Side-chain edits in a minibinder against a bacterial multi-ubiquitin domain-containing protein

The target was a bacterial multi-ubiquitin domain-containing protein, or possibly one domain of it.

Target sequence: MAKDDNNGHRGGNPGQGGNPGQGGGGGSDHTVTIIVEGTAHEWTKKEITYDEVVTLEVSDYAQHPEITYSVTYKKGQGNKPEGDLAKGESVKVKDGMIFNVSETGQS

Starting binder, the first template: NLLAIADMYRIFLRAVARRGGSPTPEELQAFKDFLSSMARMNGNRPFDLTEEDAEEIFMQLFRKQRRLLRAAQ

Modelled complex:
């Protein structure tokens, strides 16, 4: 199965039935909105990695591992809310956090 | 939904980028008005947007459209 399921998948498993009735308020998931190159994305994890940020902007990033991107952020958590996110690193997310992603010729 | 918002805004941003130069204050204000309108249609904004945040988001989208136009030359 999968079943079921015809279009619109699934991405997840259908085991939860897809109803949101569990908590009504979502105490089990901490969804924030982050902005990546002007597009809003919902994010449920506490951190986001370089690869994850790039994949949000470049959907086929995994197919082109030779391409290097520059990732920076603003409105992040902590006492340094702006900075660079290097490959192999992660950063804690905050609602309204803004990421820049650009392809660099530096690699 | 967010996809529809992005599509409508891309058309506007492409027109701005095609004119060349930097966005004008009037174009920035139009973006702020657009965000306020879309937030009402989807309830409130997903987070507290300041004017500075709106400007940053606008510039991100504008730079993306400019890159696409340059690549298409």
């Amino acid at each position: 199965m999968a079943k079921d399921d015809n279009n619109g998948h699934r991405g997840g498993n259908p085991g939860q039935g897809g109803n949101p009735g569990q908590g009504g308020g979502g105490g089990s998931d901490h969804t924030v909105t982050i902005i990546v190159e002007g597009t809003a994305h919902e994010w449920t994890k506490k951190e986001i990695t370089y690869d994850e940020v790039v994949t949000l902007e470049v959907s086929d990033y995994a197919q082109h591992p030779e391409i290097t991107y520059s990732v920076t952020y603003k409105k992040g958590q902590g006492n340094k809310p702006e900075g660079d996110l290097a490959k192999g690193e992660s950063v804690k997310v905050k609602d309204g956090m803004i990421f820049n992603v650009s392809e660099t010729g530096q690699s | 939904n967010l996809l529809a918002i992005a599509d409508m805004y891309r058309i506007f941003l492409r027109a701005v980028a095609r004119r060349g130069g930097s966005p004008t204050p009037e174009e920035l204000q139009a973006f702020k008005d657009f965000l306020s309108s879309m937030a009402r249609m989807n309830g409130n904004r997903p987070f507290d947007l300041t004017e500075e945040d709106a400007e940053e988001i606008f510039m991100q989208l504008f730079r993306k459209q400019r890159r696409l136009l340059r690549a298409a030359q």

All structures and binding outcomes here came from computational predictions, and none was measured.

Step 1. With F47E, computed binding held level, and the starting design remained the template. The binder's loop residue F47 had rested against target T33, I35, D95 and G96, whereas glutamate only grazed D95. The pose shifted, and binder L2 left target A40. Losing these contacts at no clear cost suggested that the ring contributed little.

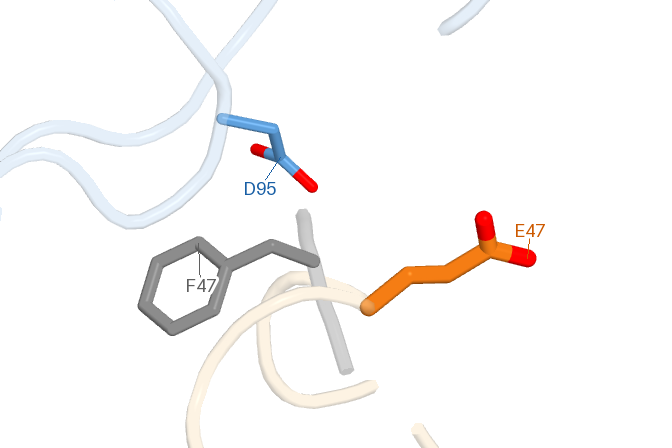
F47E near target D95, with the old binder laid onto the new pose, the old side chain gray, the new one orange and target residues blue. Dashes in these pictures mark polar contacts in a single prediction; the discussion ignores those that don't recur across predictions.

Step 2. I57L+L61Q was expected to be a weaker binder and was dropped. On binder helix 3, I57 had lain against target I35 and G38, and L61 against G38; the variant could not be placed reliably. Either altered branching or a polar amide at a nonpolar contact could have been responsible.

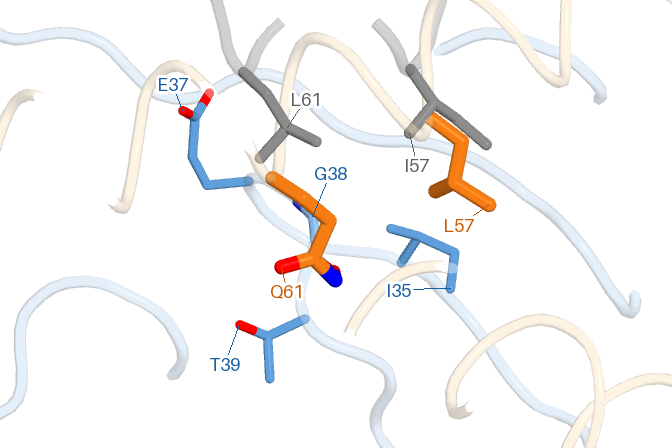
I57L+L61Q with target I35, E37, G38 and T39.

Step 3. Q60Y lowered computed binding and was not kept. From helix 3, Q60 had nestled against target E37 and G38, hydrogen bonding to N100 and the backbone of G38 and F99. Tyrosine left the pose uncertain. A slim amide can donate and accept hydrogen bonds in a tight space, an arrangement the bulky ring probably could not reproduce.

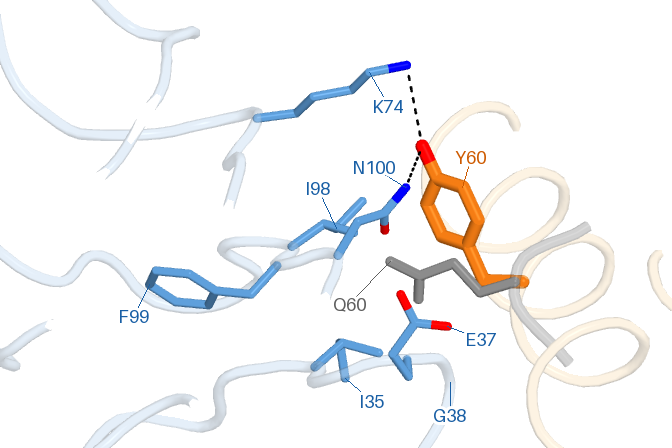
Q60Y among target I35, E37, G38, K74, I98, F99 and N100.

Step 4. R63E left computed binding about where it was, so the template stood. This helix 3 position lost its hydrogen bond to target N100. Elsewhere, binder M41 gained contacts with target A40, H41 and E42, while binder L2, F47 and K64 gave up interactions with target A40, D95 and the E37 backbone, respectively. Gains and losses may have offset each other.

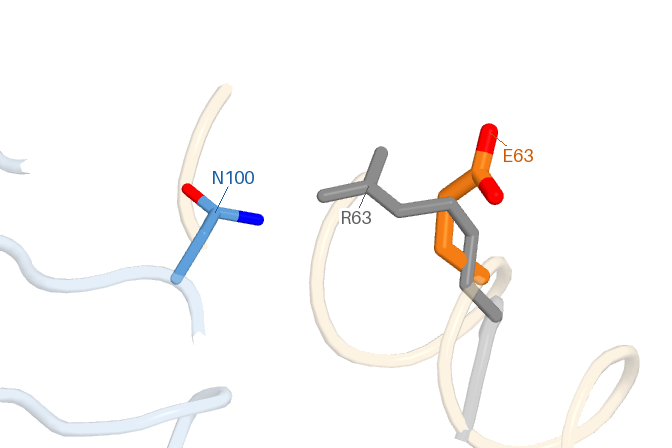
R63E beside target N100.

Step 5. L49M sent computed binding sharply up, and the variant became the template. The loop leucine had made no consistent target contact, and methionine only brushed target K75, which hardly explained so large a gain. The binder also resettled: its F34 met target I35 and its M41 met A40, while its L2 left A40 and its F47 left T33 and I35. The flexible methionine may have helped indirectly, by favoring this seating.

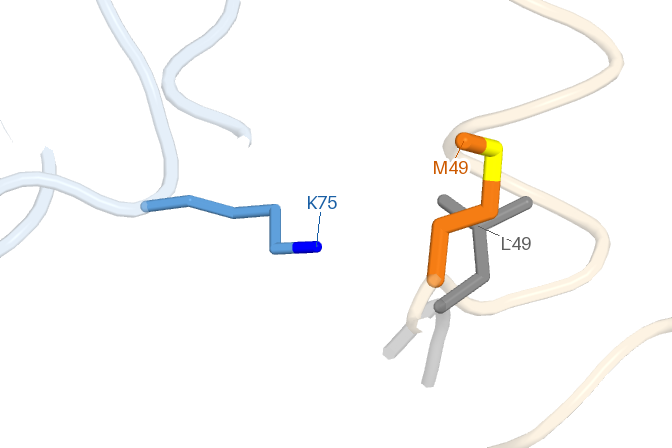
L49M near target K75.

Step 6. Computed binding went down with Q65Y+L68R, and the L49M template was retained. Neither helix 3 position engaged the target steadily, before or after. Binder K64 even gained a hydrogen bond to the backbone of target E37, so the contacts did not explain the decline.

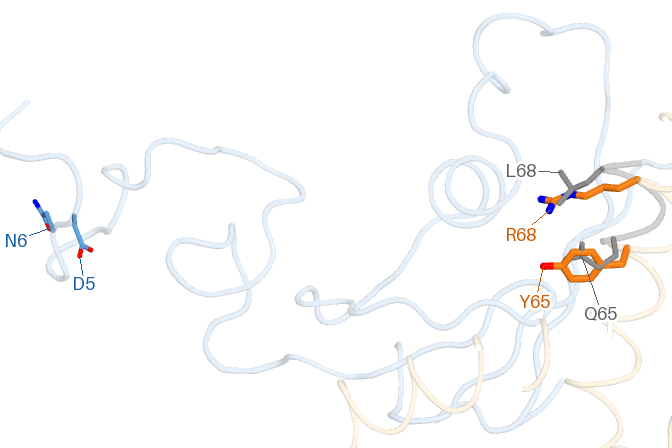
Q65Y+L68R with target D5 and N6.

Step 7. L61Y was expected to give a weaker binder and was set aside. Leucine and tyrosine both lay against target G38. Glycine leaves the target backbone open to close approach, and a large ring may have fitted there less comfortably, although no lost contact showed this.

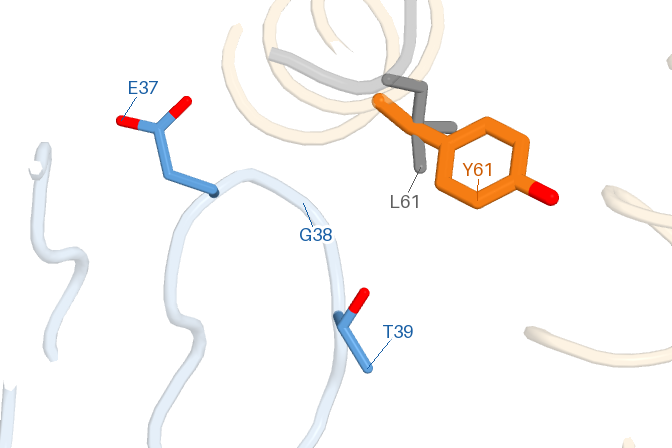
L61Y beside target E37, G38 and T39.

Step 8. L68K made no appreciable difference to computed binding and was not adopted. Neither side chain had a lasting target partner. The hydrogen bond from binder K64 to the target E37 backbone appeared again, as in step 6, without evident benefit.

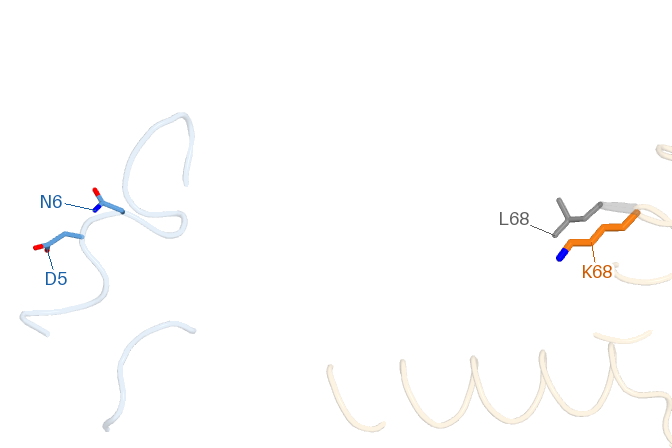
L68K with target D5 and N6.

Step 9. After I57M, computed binding fell steeply, and isoleucine was retained. In this template, binder I57 sat against I35 and I98, two hydrophobic strand residues of the target. Methionine yielded no dependable pose. Since it too is nonpolar, the patch seemed to need isoleucine's compact, beta-branched shape as well as its hydrophobicity.

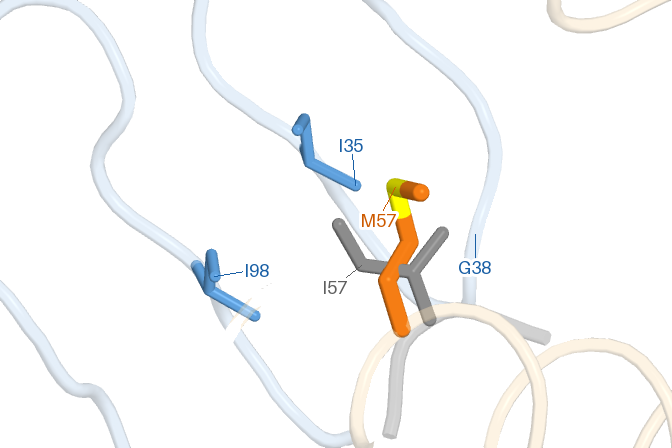
I57M with target I35, G38 and I98.

Step 10. K64N brought computed binding down and was discarded. The lysine on helix 3 had formed a salt bridge with target E57 and a hydrogen bond with target T39. Asparagine, shorter and neutral, only skimmed target E37 and E57, so the loss probably reflected missing reach and charge.

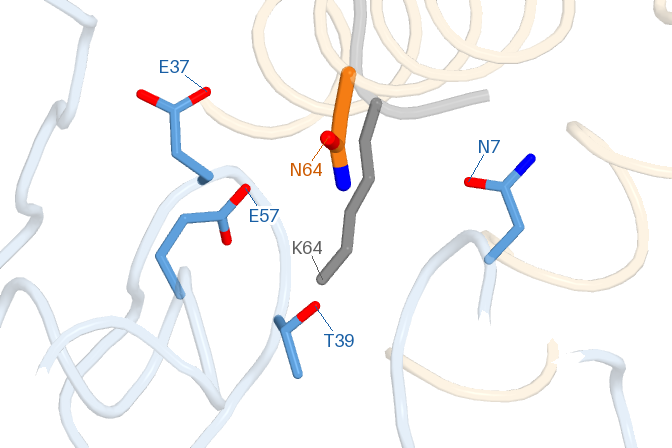
K64N with target N7, E37, T39 and E57.

Step 11. E56D+A72K was expected to bind about as well as the template, which stayed. On helix 3, the shorter aspartate kept the salt bridge to target K74 but gave up glutamate's packing against that lysine and its hydrogen bond to target N100. Binder position 72 had no stable contact in either form. Charge appeared to matter more than length at 56.

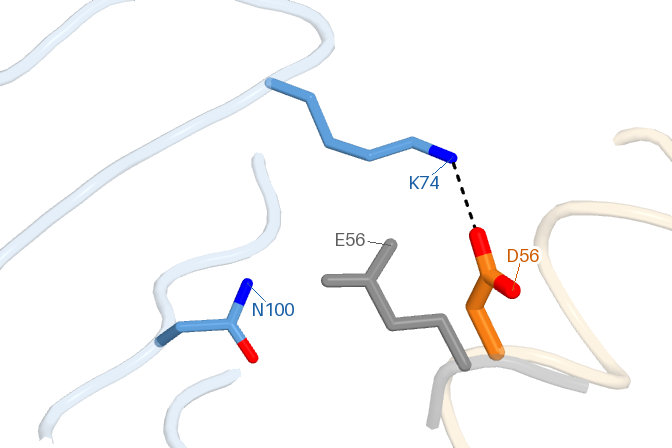
E56D beside target K74 and N100.

Step 12. With I57L+L68A, computed binding went far down, and the pair was rejected. Binder I57 had fitted against target I35 and I98, while L68 had no regular partner; the variant had no trustworthy placement. I57L was the likelier cause, given steps 2 and 9, but it was not tested alone.

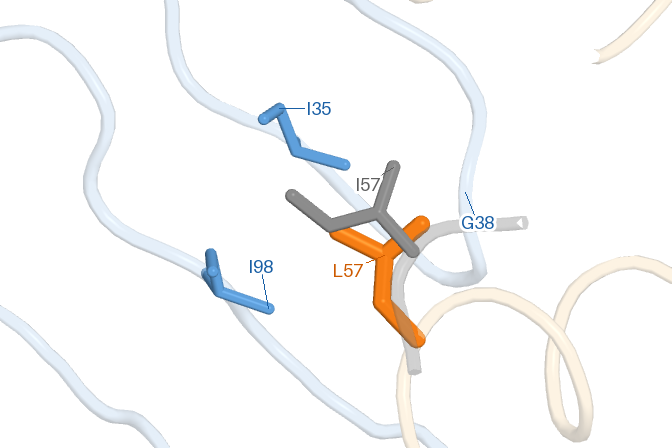
I57L with target I35, G38 and I98.

Step 13. N1Q+L68K kept computed binding essentially flat, leaving the template unchanged. These positions, near opposite ends of the binder chain, made no sustained target contact before or after. As with L68K alone, binder K64 picked up a hydrogen bond to the backbone of target E37.

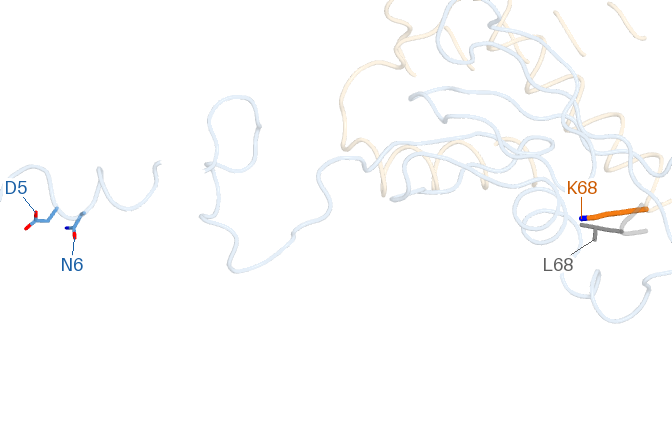
L68K shown with target D5 and N6.

Step 14. D53I+K64Y was expected to be a much weaker binder and went no further. On helix 3, D53 had leaned on target I98, and K64 had bonded to target T39 and E57. The variant's pose could not be assigned with confidence. Removing lysine's salt bridge was a plausible cause, but this pair could not separate the two edits.

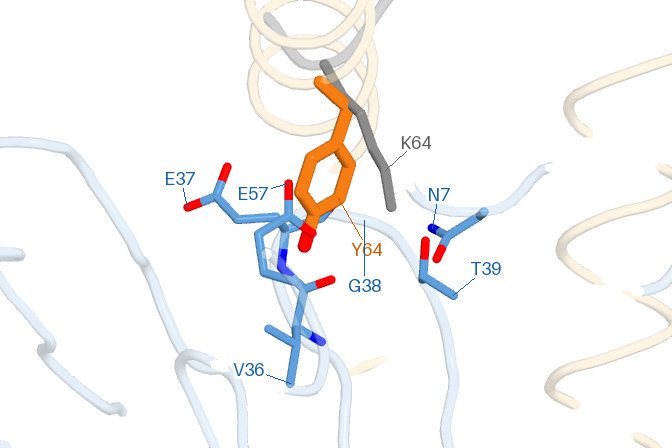
K64Y, with the variant laid onto the earlier design's pose, among target N7, V36, E37, G38, T39 and E57.

Step 15. For E56D+R63K, computed binding was much the same, and neither edit was carried forward. Although the pose moved, binder D56 still formed a salt bridge with target K74, and binder K63 preserved the one arginine had made with target E37. Conserving both charges presumably made the exchange easy to accommodate.

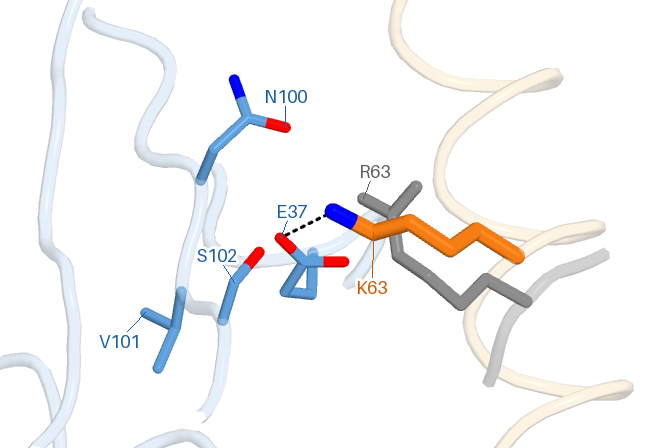
R63K with target E37, N100, V101 and S102.

Step 16. L61I+R67Y raised computed binding, and both edits entered the template. In a shifted pose, binder I61 touched target G38 more lightly than leucine had. Farther along helix 3, position 67 traded a salt bridge with target E57 for tyrosine contacts with target G8 and H9, including a hydrogen bond to the H9 backbone. A flat ring with a hydroxyl could suit this glycine-rich stretch, but neither edit could be credited alone.

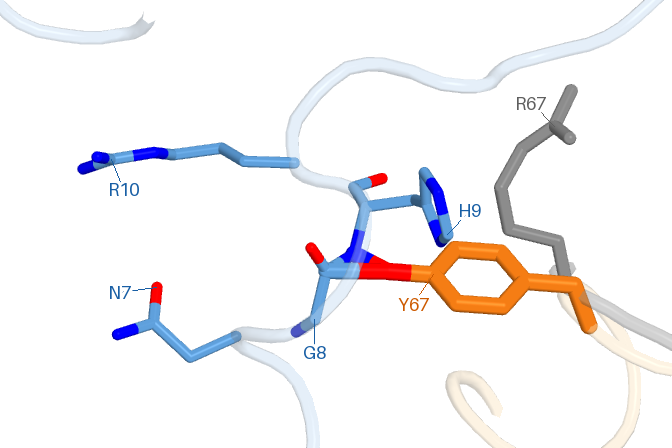
R67Y with target N7, G8, H9 and R10, the old binder laid onto the new pose.

Step 17. K32E produced no real change in computed binding, and the template kept its lysine. The pose moved, but neither residue at this helix 2 position held a target contact, which probably explained why reversing the charge was tolerated.

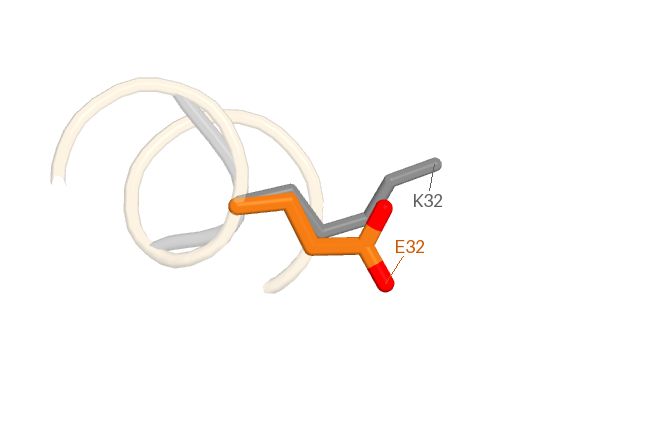
K32E, with the old binder laid onto the new pose and no target residue close enough to draw.

Step 18. A15M was expected to make a stronger binder and was carried into the template. Neither alanine nor methionine at this helix 1 position had a persistent target partner, so direct contacts did not account for the gain. The pose shifted, perhaps because the larger side chain adjusted how the binder's helices sat together.

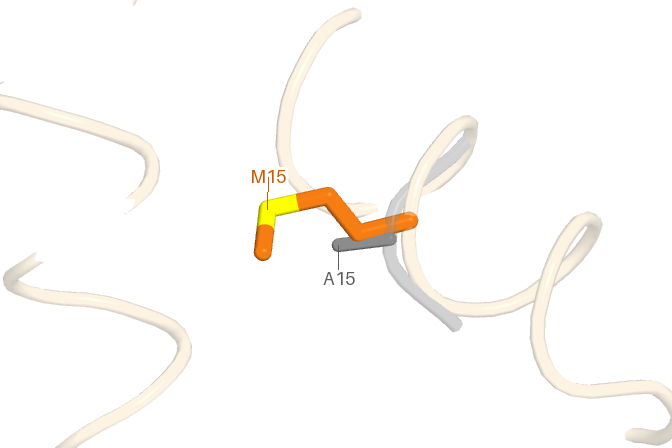
A15M, with no target residue near enough to be shown.

Step 19. K64Y drove computed binding far down, and the template stayed as it was. The salt bridge to target E57 gave way to a glancing tyrosine contact, and the pose moved. Together with K64N, this pointed to a need for a long, positively charged side chain. It also suggested that K64Y could have sufficed for the loss in step 14, leaving the effect of D53I unknown.

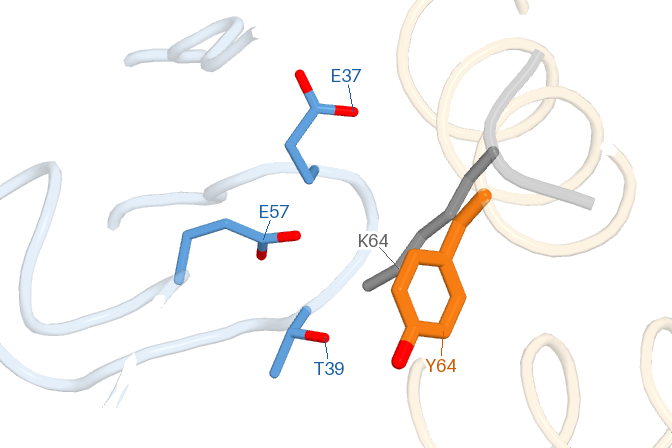
K64Y beside target E37, T39 and E57.

The best design overall carried A15M+L49M+L61I+R67Y, had a confidently predicted interface, and was expected to be a much stronger binder than the start.

Final sequence: NLLAIADMYRIFLRMVARRGGSPTPEELQAFKDFLSSMARMNGNRPFDMTEEDAEEIFMQIFRKQRYLLRAAQ

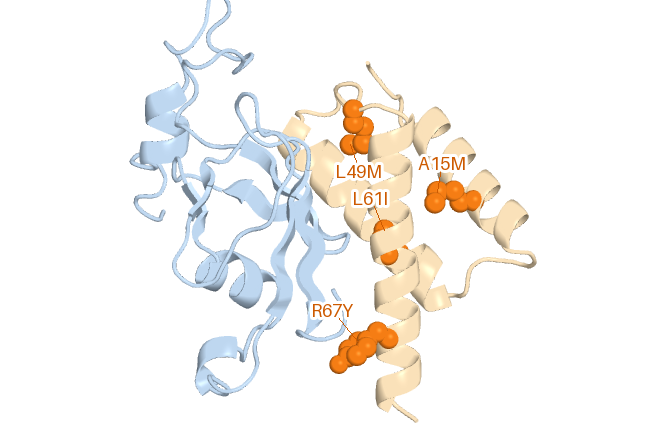
The whole final complex, with the target pale blue, the binder pale orange and the side chains that differ from the start as orange spheres.

Taken together, the predictions favored a binder that presented helix 3 to the target's strands and neighboring loops. Binder position 57 called for isoleucine against target I35 and I98. Position 60 suited glutamine, which in the final model hydrogen bonded to target N100 and the backbone of E37, G38 and F99, and position 64 suited lysine opposite target E57. Binder D53, E56 and R63 added salt bridges to target K75, K74 and E37, respectively, with some latitude at 56 and 63. From helix 2, the nonpolar F34, M38 and M41 together covered target T33, I35 and A40 through E42, though none was edited.

The predictions also favored methionine at binder positions 49 and 15, apparently for indirect reasons, and I61 together with Y67, although the tyrosine's contacts were not among those of the final interface. The edits to avoid were methionine and probably leucine at 57, tyrosine at 60 or 61, and neutral replacements for the lysine at 64.